# Designing a minibinder against a HigA antidote protein

A tryptophan is the most distinctive residue of this site: a broad aromatic surface with glycines, an asparagine and a glutamine close by. It belongs to the HigA family addiction module antidote protein from Paraburkholderia polaris, the target throughout. HigA proteins are the antitoxin halves of toxin-antitoxin pairs.

Target sequence: MEMMHKPPHPGQALREDILLAFGRSISEAAEQIGVTRTLLSRIVNEKSPFSAEMALRIEQWIGVENGGNADLWVAQQAAYDLWKARERGVPRVERAHEVAP

The binder is a minibinder of 71 residues, built from helices joined by loops.

Starting design: SAEPLAPFYTQRVLIFMRFKLGVTFKEVLEDPKIRKKAKRESLKMMKKMGLSEKDQEHFFELAIEGAKKLA

Computed backbone of the complex, before any changes:
């Protein structure tokens, strides 16, 4: 069984590489993206997940030509959520029964 | 190993180069001095994220391949 490496949270790239590079406050970025400052703040601080709608907004904002594909943002959030859920664990579920051949 | 996460680290390196380092993909591909600095800084970033040296080198190479498509 292969051990899962911790995936990056997409909010980390937003905070560290994009917001700082543009010299923009969270408030200014939120206005341009069309979301509340509170929501964006929670995403960049890894307190709220990256929604599909947010991923599409960020794609438009930074551009696919700069590596901002929405599908990768969504997949990255899903990978992070799955990793986190595996670390926490879930209640046991028995294998589904299906008709034998 | 971090190989299943390669697309995410490749994207992170591309974004890091474009926005944090402020270099274009054309510059990275055509100027050896810019590429050497971009590699050094990208590997440092990936090291801080906990990637092995082997994965750091591999994901930077993948990012360069991505940059060729985006330039």
């Amino acid at each position: 069984m292969e051990m899962m490496h911790k995936p990056p949270h997409p909010g980390q790239a937003l905070r560290e590489d994009i917001l700082l590079a543009f010299g923009r406050s969270i408030s200014e970025a939120a206005e341009q993206i069309g979301v509340t400052r509170t929501l964006l703040s929670r995403i960049v601080n890894e307190k709220s997940p990256f929604s599909a709608e947010m991923a599409l907004r960020i794609e438009q904002w930074i551009g696919v030509e700069n590596g901002g594909n929405a599908d990768l943002w969504v997949a990255q959030q899903a990978a992070y959520d799955l990793w986190k859920a595996r670390e926490r664990g879930v209640p046991r579920v028995e294998r589904a029964h299906e008709v034998a051949p | 190993s971090a190989e299943p996460l390669a697309p995410f680290y490749t994207q992170r390196v591309l974004i890091f180069m474009r926005f944090k380092l402020g270099v274009t993909f054309k510059e990275v591909l055509e100027d050896p001095k810019i590429r050497k600095k971009a590699k050094r800084e990208s590997l440092k970033m990936m090291k801080k994220m906990g990637l092995s040296e082997k994965d750091q080198e591999h994901f930077f190479e993948l990012a360069i391949e991505g940059a060729k498509k985006l330039a």

The tryptophan is W73 of the target. In the starting design, binder helix 1 supplies most of the interface. Its Q11 and I15 meet W73, R12 pairs with the target's acidic E16 and D17, and F19 packs among I18, F22, I62 and N66. Everything below, structures and outcomes alike, is computed, and nothing has been measured in the laboratory.

Each variant is compared with the current lead, the best design so far. The starting design is the first lead.

## A2->S

Binder residue A2 lies in the loop before helix 1 and packs on the target's H5. This variant puts a serine there.

The replacement is predicted to be harmless, with no real change either way, and the lead stays as it is. S2 only grazes H5. Alanine and serine are both small, which probably explains why so little changes.

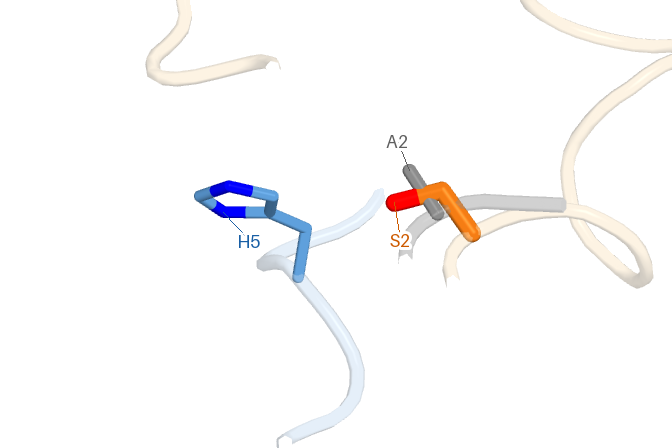
Close-up of A2->S with target residue H5; the old side chain is gray, the new one orange and the target blue. In every panel, a dashed line is a polar contact in that particular model; the description keeps to bonds found in a majority of the models.

## Y9->L, L14->E, G50->A, L70->H

Four binder positions change together. Y9, in helix 1, packs on the target's P8; L14, in the same helix, brushes N66. G50, in a loop, sits lightly against H5, and L70, in helix 4, packs on E65.

Together these replacements are predicted to be harmful, and the variant is set aside. L9, A50 and H70 hold no lasting contact with the target, while E14 only skims N66 and G67. K20 also loses its packing on D17. The lost contacts may explain the decline, but it cannot be divided among the four.

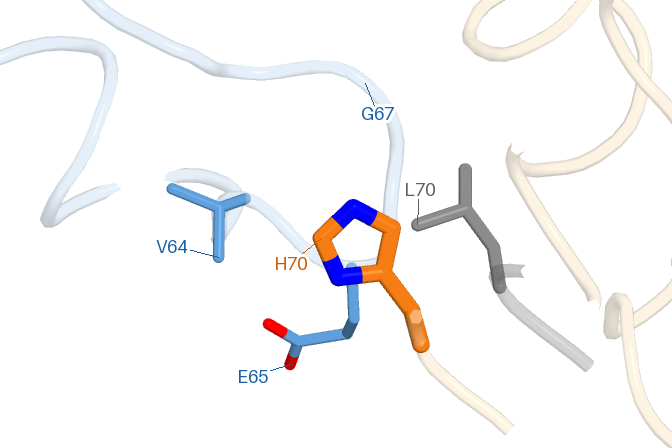
Close-up of L70->H with target residues V64, E65 and G67.

## F19->K

F19 sits in helix 1 of the binder, its ring against the target's I18, F22, I62 and N66. Here a lysine takes its place.

Predicted effect: harmless, about level with the current lead, which is kept. K19 still packs on F22 but gives up the other three neighbors. The binder also shifts: its P7 now meets A75 and Q76, and F8 reaches A13 while leaving A75 and A79. Y9 loses P8. Gains and losses may roughly cancel.

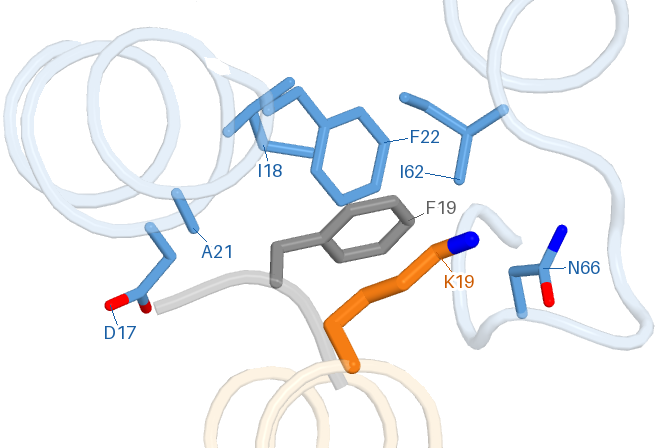
Close-up of F19->K with target residues D17, I18, A21, F22, I62 and N66.

## Q11->R

Q11, in helix 1, packs on the target's L72 and W73, and its side chain hydrogen-bonds to the backbone of G67. The variant has arginine at this position.

This replacement is predicted to be helpful, and the variant becomes the current lead. R11 keeps the old contacts and adds hydrogen bonds to the backbone of N69 and L72 and to Q76. Arginine is longer than glutamine and has more hydrogen-bonding groups, a likely reason for the gain.

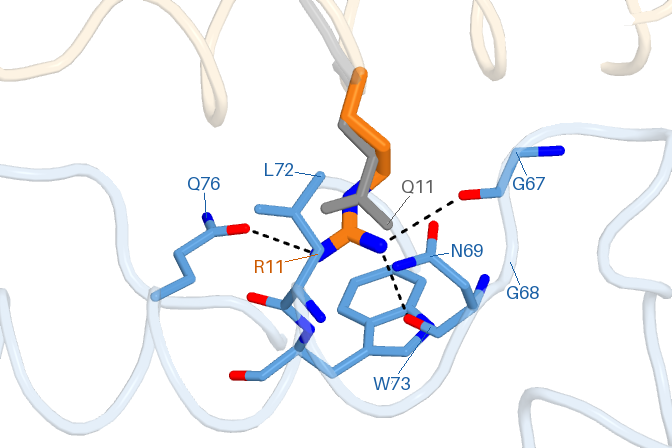
Close-up of Q11->R with target residues G67, G68, N69, L72, W73 and Q76.

## S1->Y

S1 is the first residue of the binder, in a loop. In the current lead its backbone hydrogen-bonds to the target's E2 and H5. The variant begins with tyrosine instead.

The model expects this to be harmful, so the lead does not change. Y1 packs on M3, but the backbone bonds to E2 and H5 are gone, and R11 loses its bond to the backbone of G67. The much larger side chain probably disturbs an arrangement that suits a small residue.

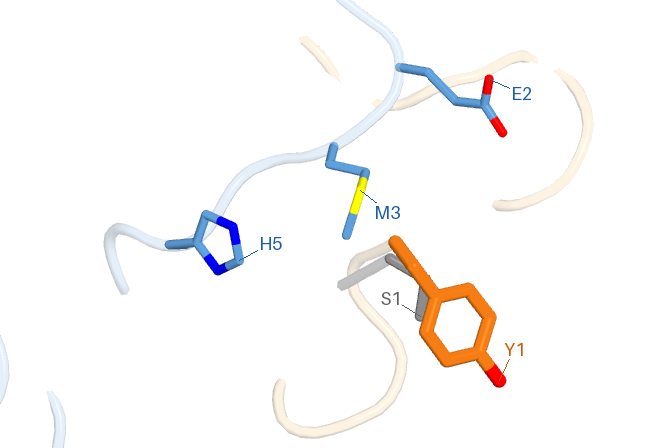
Close-up of S1->Y with target residues E2, M3 and H5.

## F25->Q

F25, in helix 2, packs on the target's N66. Glutamine replaces it here.

A harmful replacement, by prediction, and it is not carried forward. Q25 hydrogen-bonds to the backbone of E65, and L14 and I15 now pack on G67. Against that, R18 loses its hydrogen bond to N66 and F8 its packing on L72. The new polar contact seems not to repay the loss of the aromatic ring.

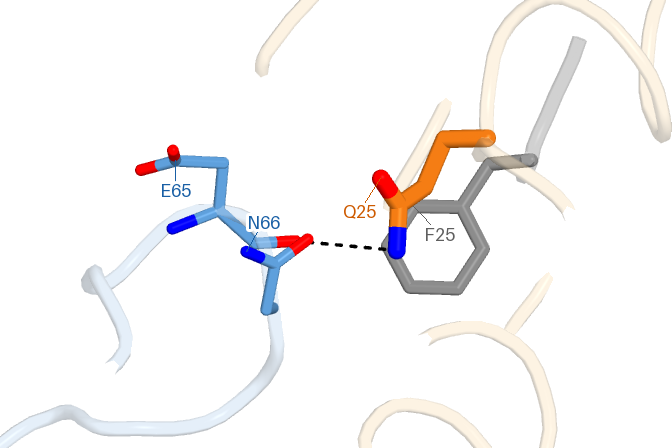
Close-up of F25->Q with target residues E65 and N66.

## L5->P, R11->N, F19->L, F25->Y

Three of these binder positions are in helix 1: L5 packs on the target's H5 and P7, R11 holds W73, Q76 and the nearby backbone, and F19 fills the space around F22. The fourth, F25 in helix 2, packs on N66.

The combination is predicted to be strongly harmful, and the lead stands. The model finds no placement it trusts, so no new contacts can be described. Asparagine is much shorter than arginine and uncharged, which may contribute, but the four effects cannot be separated.

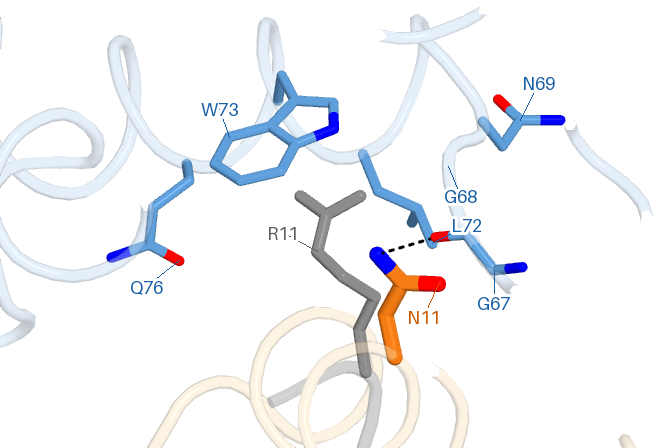
Close-up of R11->N with target residues G67, G68, N69, L72, W73 and Q76.

## R18->L

R18, in helix 1, both packs on and hydrogen-bonds to the target's N66. The variant swaps it for leucine.

This single replacement is predicted to be strongly harmful, and it is dropped. The binder no longer has a dependable predicted position on the target. Leucine cannot hydrogen-bond through its side chain, so polar N66 probably loses a partner it needs.

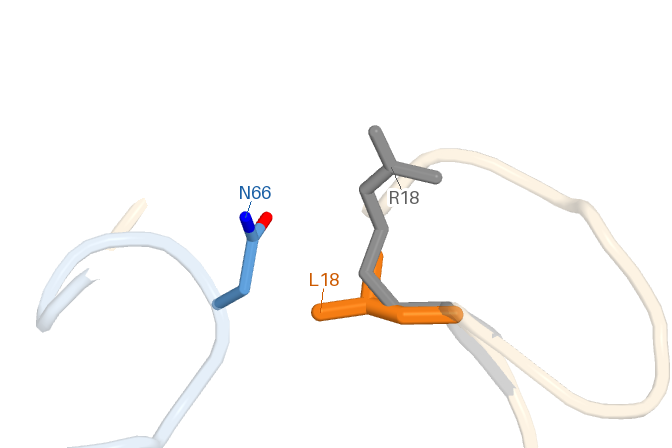
Close-up of R18->L with target residue N66, the variant laid onto the earlier design's pose.

## Y9->I, R12->Y, I15->T, F16->K

All four positions lie in helix 1. Y9 packs on the target's P8, and I15 on I18 and W73. R12 forms salt bridges with E16 and D17 and packs on Q12, A13 and D17, while F16 also packs on D17.

As a set, they are predicted to be strongly harmful, leaving the lead in place. Again the modelled pose is too uncertain to read contacts from. Tyrosine has no positive charge to offer E16 and D17, one plausible part of the failure among four.

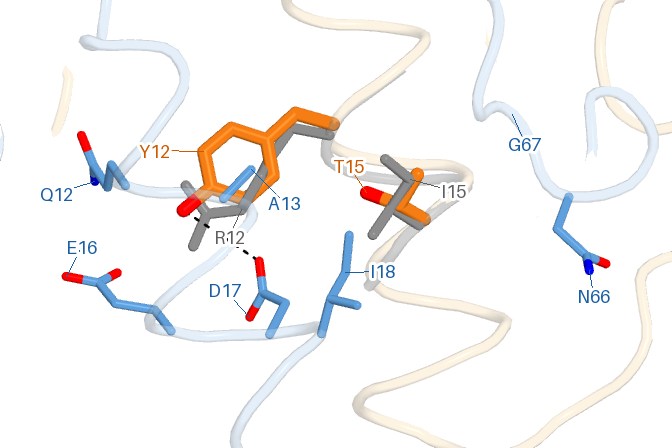
Close-up of R12->Y and I15->T with target residues Q12, A13, E16, D17, I18, N66 and G67.

## A2->M, L5->F, F16->Y, F19->Y

The loop residue A2 packs on the target's H5, and L5, in helix 1, on H5 and P7. Farther along that helix, F16 packs on D17 and F19 on I18, F22, I62 and N66.

Predicted outcome: strongly harmful, with no change of lead. M2 and Y16 find no stable partner, F5 grazes A75, and Y19 packs on A21 alone. The backbone bonds from S1 to E2 and H5 also vanish. So broad a loss of contact fits the result, without showing which replacement matters most.

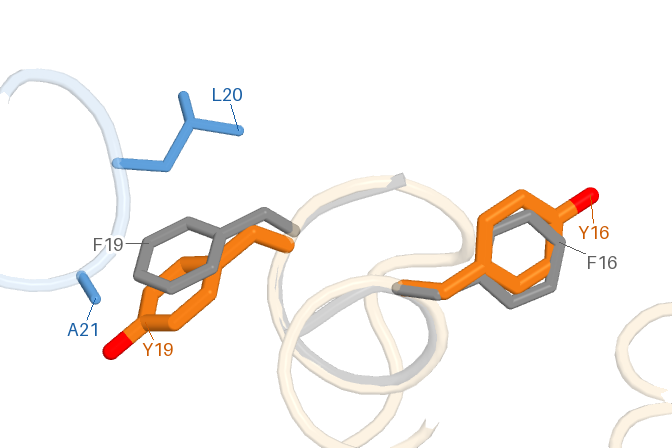
Close-up of F19->Y and F16->Y with target residues L20 and A21, the old binder laid onto the new pose.

## R11->K, F19->W, M49->D, L70->V

R11 and F19 are the helix 1 residues that meet, respectively, W73 with its surroundings and the pocket around the target's F22. M49, in helix 3, lightly touches P8 and Q12, and L70, in helix 4, packs on E65.

These four together are predicted to be strongly harmful, and the variant is discarded. K11 still packs on W73 and bonds to Q76 but loses the backbone bonds. W19 keeps F22, I62 and N66; V70 keeps E65; D49 touches nothing steadily. F8 leaves L72, A75 and A79. Lysine has fewer hydrogen-bonding groups than arginine, which may be part of the cause.

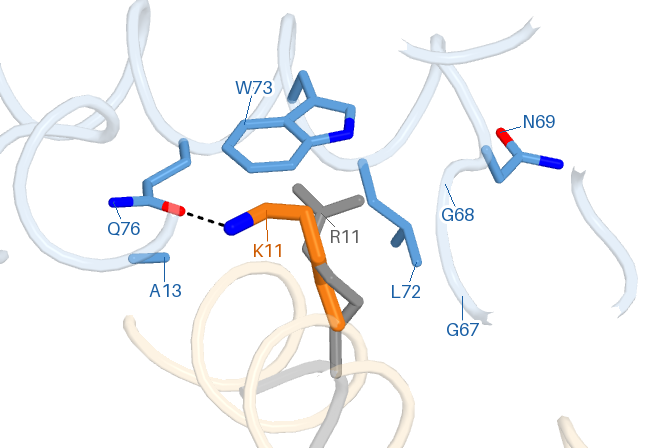
Close-up of R11->K with target residues A13, G67, G68, N69, L72, W73 and Q76.

## S1->M, L5->E, F8->G, R11->Q

S1 bonds through its backbone to the target's E2 and H5, and L5 packs on H5 and P7. F8, in helix 1, packs on L72, A75, Q76 and A79, and R11 holds W73 and its neighbors.

The prediction is strongly harmful, and nothing is carried forward. M1 and E5 have no steady contact, and G8 barely reaches P8 and Q76. Q11 still meets L72, W73, Q76 and the backbone of G67. Glycine has no side chain to replace the phenylalanine ring, probably a real cost, though its share is unknown.

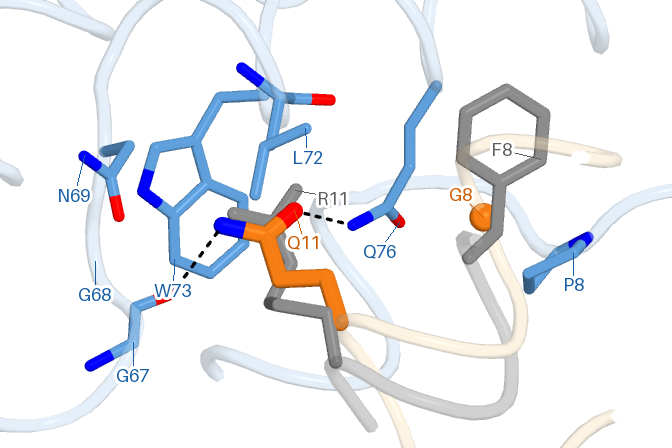
Close-up of R11->Q and F8->G with target residues P8, G67, G68, N69, L72, W73 and Q76.

## F8->D, R12->K, I15->L, F16->Y

Four helix 1 positions change. F8 packs on the target's L72, A75, Q76 and A79, R12 pairs with E16 and D17, I15 packs on I18 and W73, and F16 packs on D17.

This set, too, is predicted to be strongly harmful, and the lead holds. No reliable pose emerges. Aspartate puts a negative charge where a greasy ring met largely nonpolar residues, a likely contributor. Whether lysine could serve at position 12 remains open.

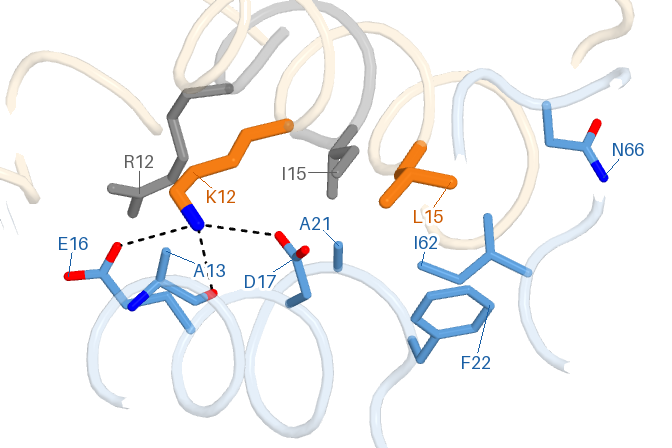
Close-up of R12->K and I15->L with target residues A13, E16, D17, A21, F22, I62 and N66.

## R12->V

R12 is now changed alone. It forms salt bridges with the target's E16 and D17 and packs on Q12, A13 and D17; valine replaces it.

On its own, this replacement is predicted to be strongly harmful, and the lead is unchanged. The model cannot settle the binder on the target with confidence. Valine is short and uncharged, so the acidic pair probably goes unanswered.

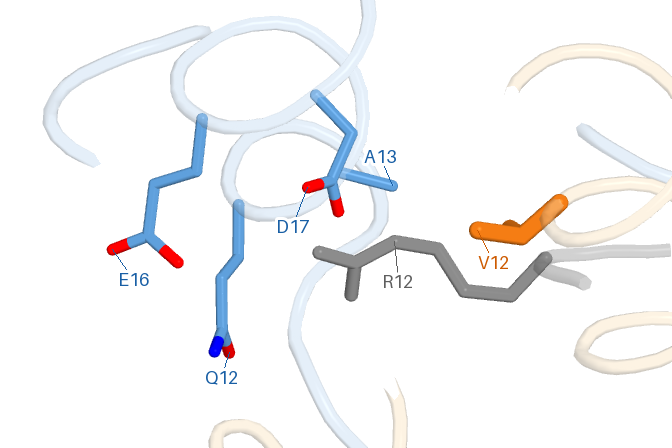
Close-up of R12->V with target residues Q12, A13, E16 and D17.

## Y9->W

Y9, in helix 1, packs on the target's P8. The variant exchanges one aromatic residue for a larger one, tryptophan.

It is predicted to be harmful, and Y9 stays. W9 still packs on P8, but R11 loses its hydrogen bond to the backbone of G67. The extra bulk may disturb the helix's fit.

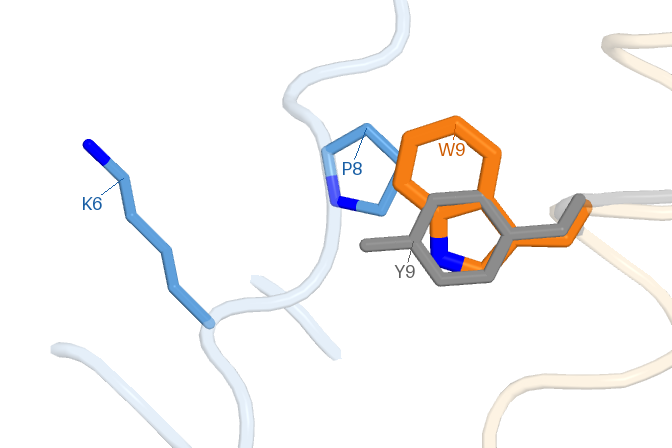
Close-up of Y9->W with target residues K6 and P8.

## M49->H

M49, in helix 3, makes only light contact with the target's P8 and Q12. Histidine replaces it.

Here the replacement is predicted to be helpful, and the variant becomes the current lead. H49 packs on Q12 and hydrogen-bonds to it. A polar side chain probably suits glutamine better than methionine does.

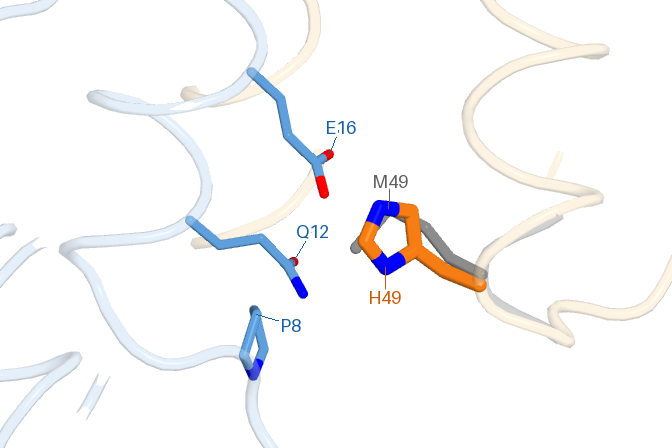
Close-up of M49->H with target residues P8, Q12 and E16.

## F19->Q

F19 packs on the target's I18, F22, I62 and N66. This variant places glutamine there.

The model calls it strongly harmful, and F19 remains. Q19 packs on F22 only, and the pose shifts. The binder's P7 gains A75, and F8 moves to P8 and A13, leaving L72 and A75. S1 loses its backbone bond to H5. Lysine at this position kept the same F22 contact at little cost in an earlier lead, so contacts alone don't explain the size of this drop.

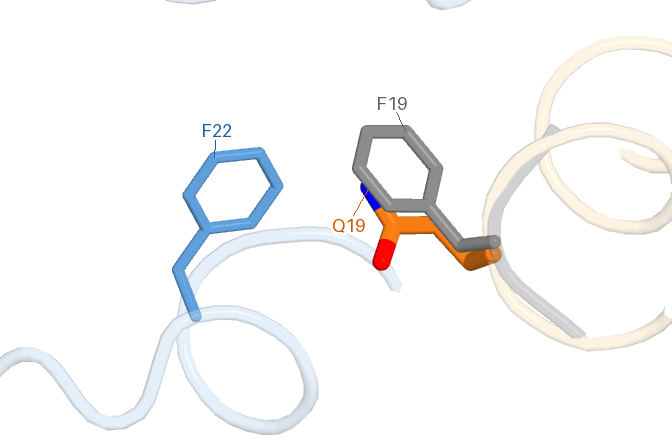
Close-up of F19->Q with target residue F22, the old binder laid onto the new pose.

## L14->H, F19->K, H49->D, L70->I

L14 brushes the target's N66, and F19 packs around F22, both from helix 1. H49, in helix 3, packs on and bonds to Q12. L70, in helix 4, packs on E65.

The set is predicted to be helpful, and it becomes the current lead. The pose shifts: the binder's P4 packs on the target's P7, and the binder's P7 on A75 and Q76. K19 keeps F22, I70 packs on V64, and H14 lightly touches G67 and L72. D49 has no steady contact, and F8 leaves L72, A75 and A79. The new proline contacts may help, but no single replacement can be credited.

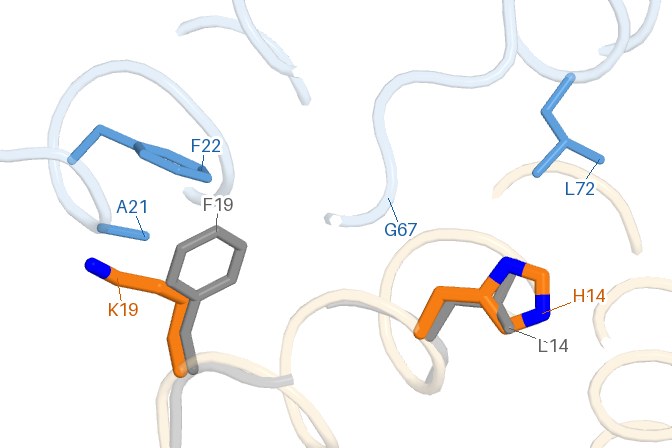
Close-up of F19->K and L14->H with target residues A21, F22, G67 and L72, the old binder laid onto the new pose.

## R11->K

In this lead R11, in helix 1, packs on the target's W73 and hydrogen-bonds to Q76. Lysine, also positively charged, takes its place.

The replacement is predicted to be harmful, and R11 is retained. K11 keeps both contacts and even adds packing on L72, so the contacts do not explain the decline.

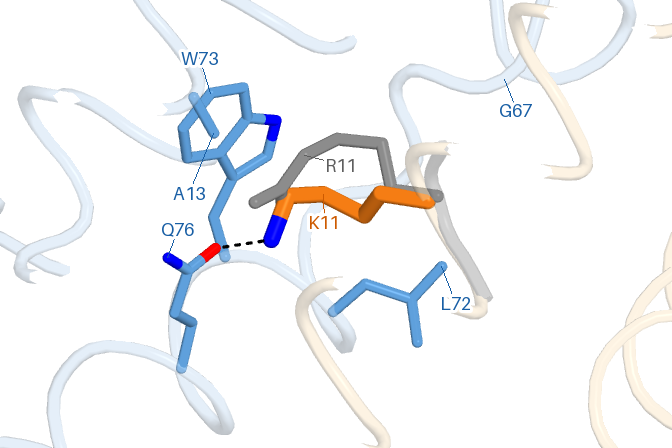
Close-up of R11->K with target residues A13, G67, L72, W73 and Q76.

## The overall best design

The best design is the lead that carries Q11->R, L14->H, F19->K, M49->D and L70->I relative to the start. It is predicted to be far better than the starting design, with a confident modelled interface.

Final design: SAEPLAPFYTRRVHIFMRKKLGVTFKEVLEDPKIRKKAKRESLKMMKKDGLSEKDQEHFFELAIEGAKKIA

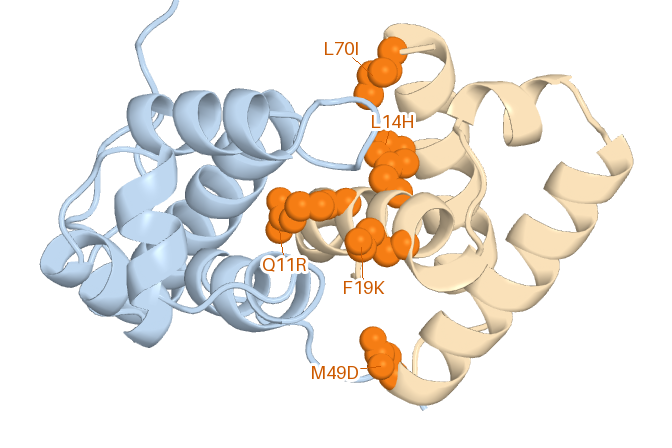
The whole final complex, target pale blue and binder pale orange, with side chains that differ from the start as orange spheres.

## What this target wants from a binder

The predictions favor a first helix that carries most of the interface. Position 11, facing W73 and Q76, is best served by arginine: it improves on glutamine, and lysine falls short when tested alone. Position 12 needs a positive charge for E16 and D17. Valine fails there, while lysine has been tried only in company. Position 18 favors arginine, which can hydrogen-bond to N66; leucine fails.

Other positions call for fit. Position 1 favors a small residue whose backbone can reach E2 or H5, and tyrosine costs binding in the model. At position 9, tyrosine against P8 is preferred to the bulkier tryptophan. At position 25, phenylalanine is preferred to glutamine. Nonpolar side chains at positions 5, 8 and 15 look sensible beside H5, P7, P8 and W73, but their replacements were tested only in groups.

Some lessons stay tentative. Position 19 accepts lysine but not glutamine, for reasons the contacts leave unclear. At position 49, histidine helps alone, yet aspartate sits in the best design without touching the target. The histidine at 14 and isoleucine at 70 also arrived in a group, so their separate worth is unknown.

What to avoid, on these predictions, is removing the arginines at 11, 12 or 18, adding bulk at 1 or 9, or judging a replacement only by the contacts it keeps.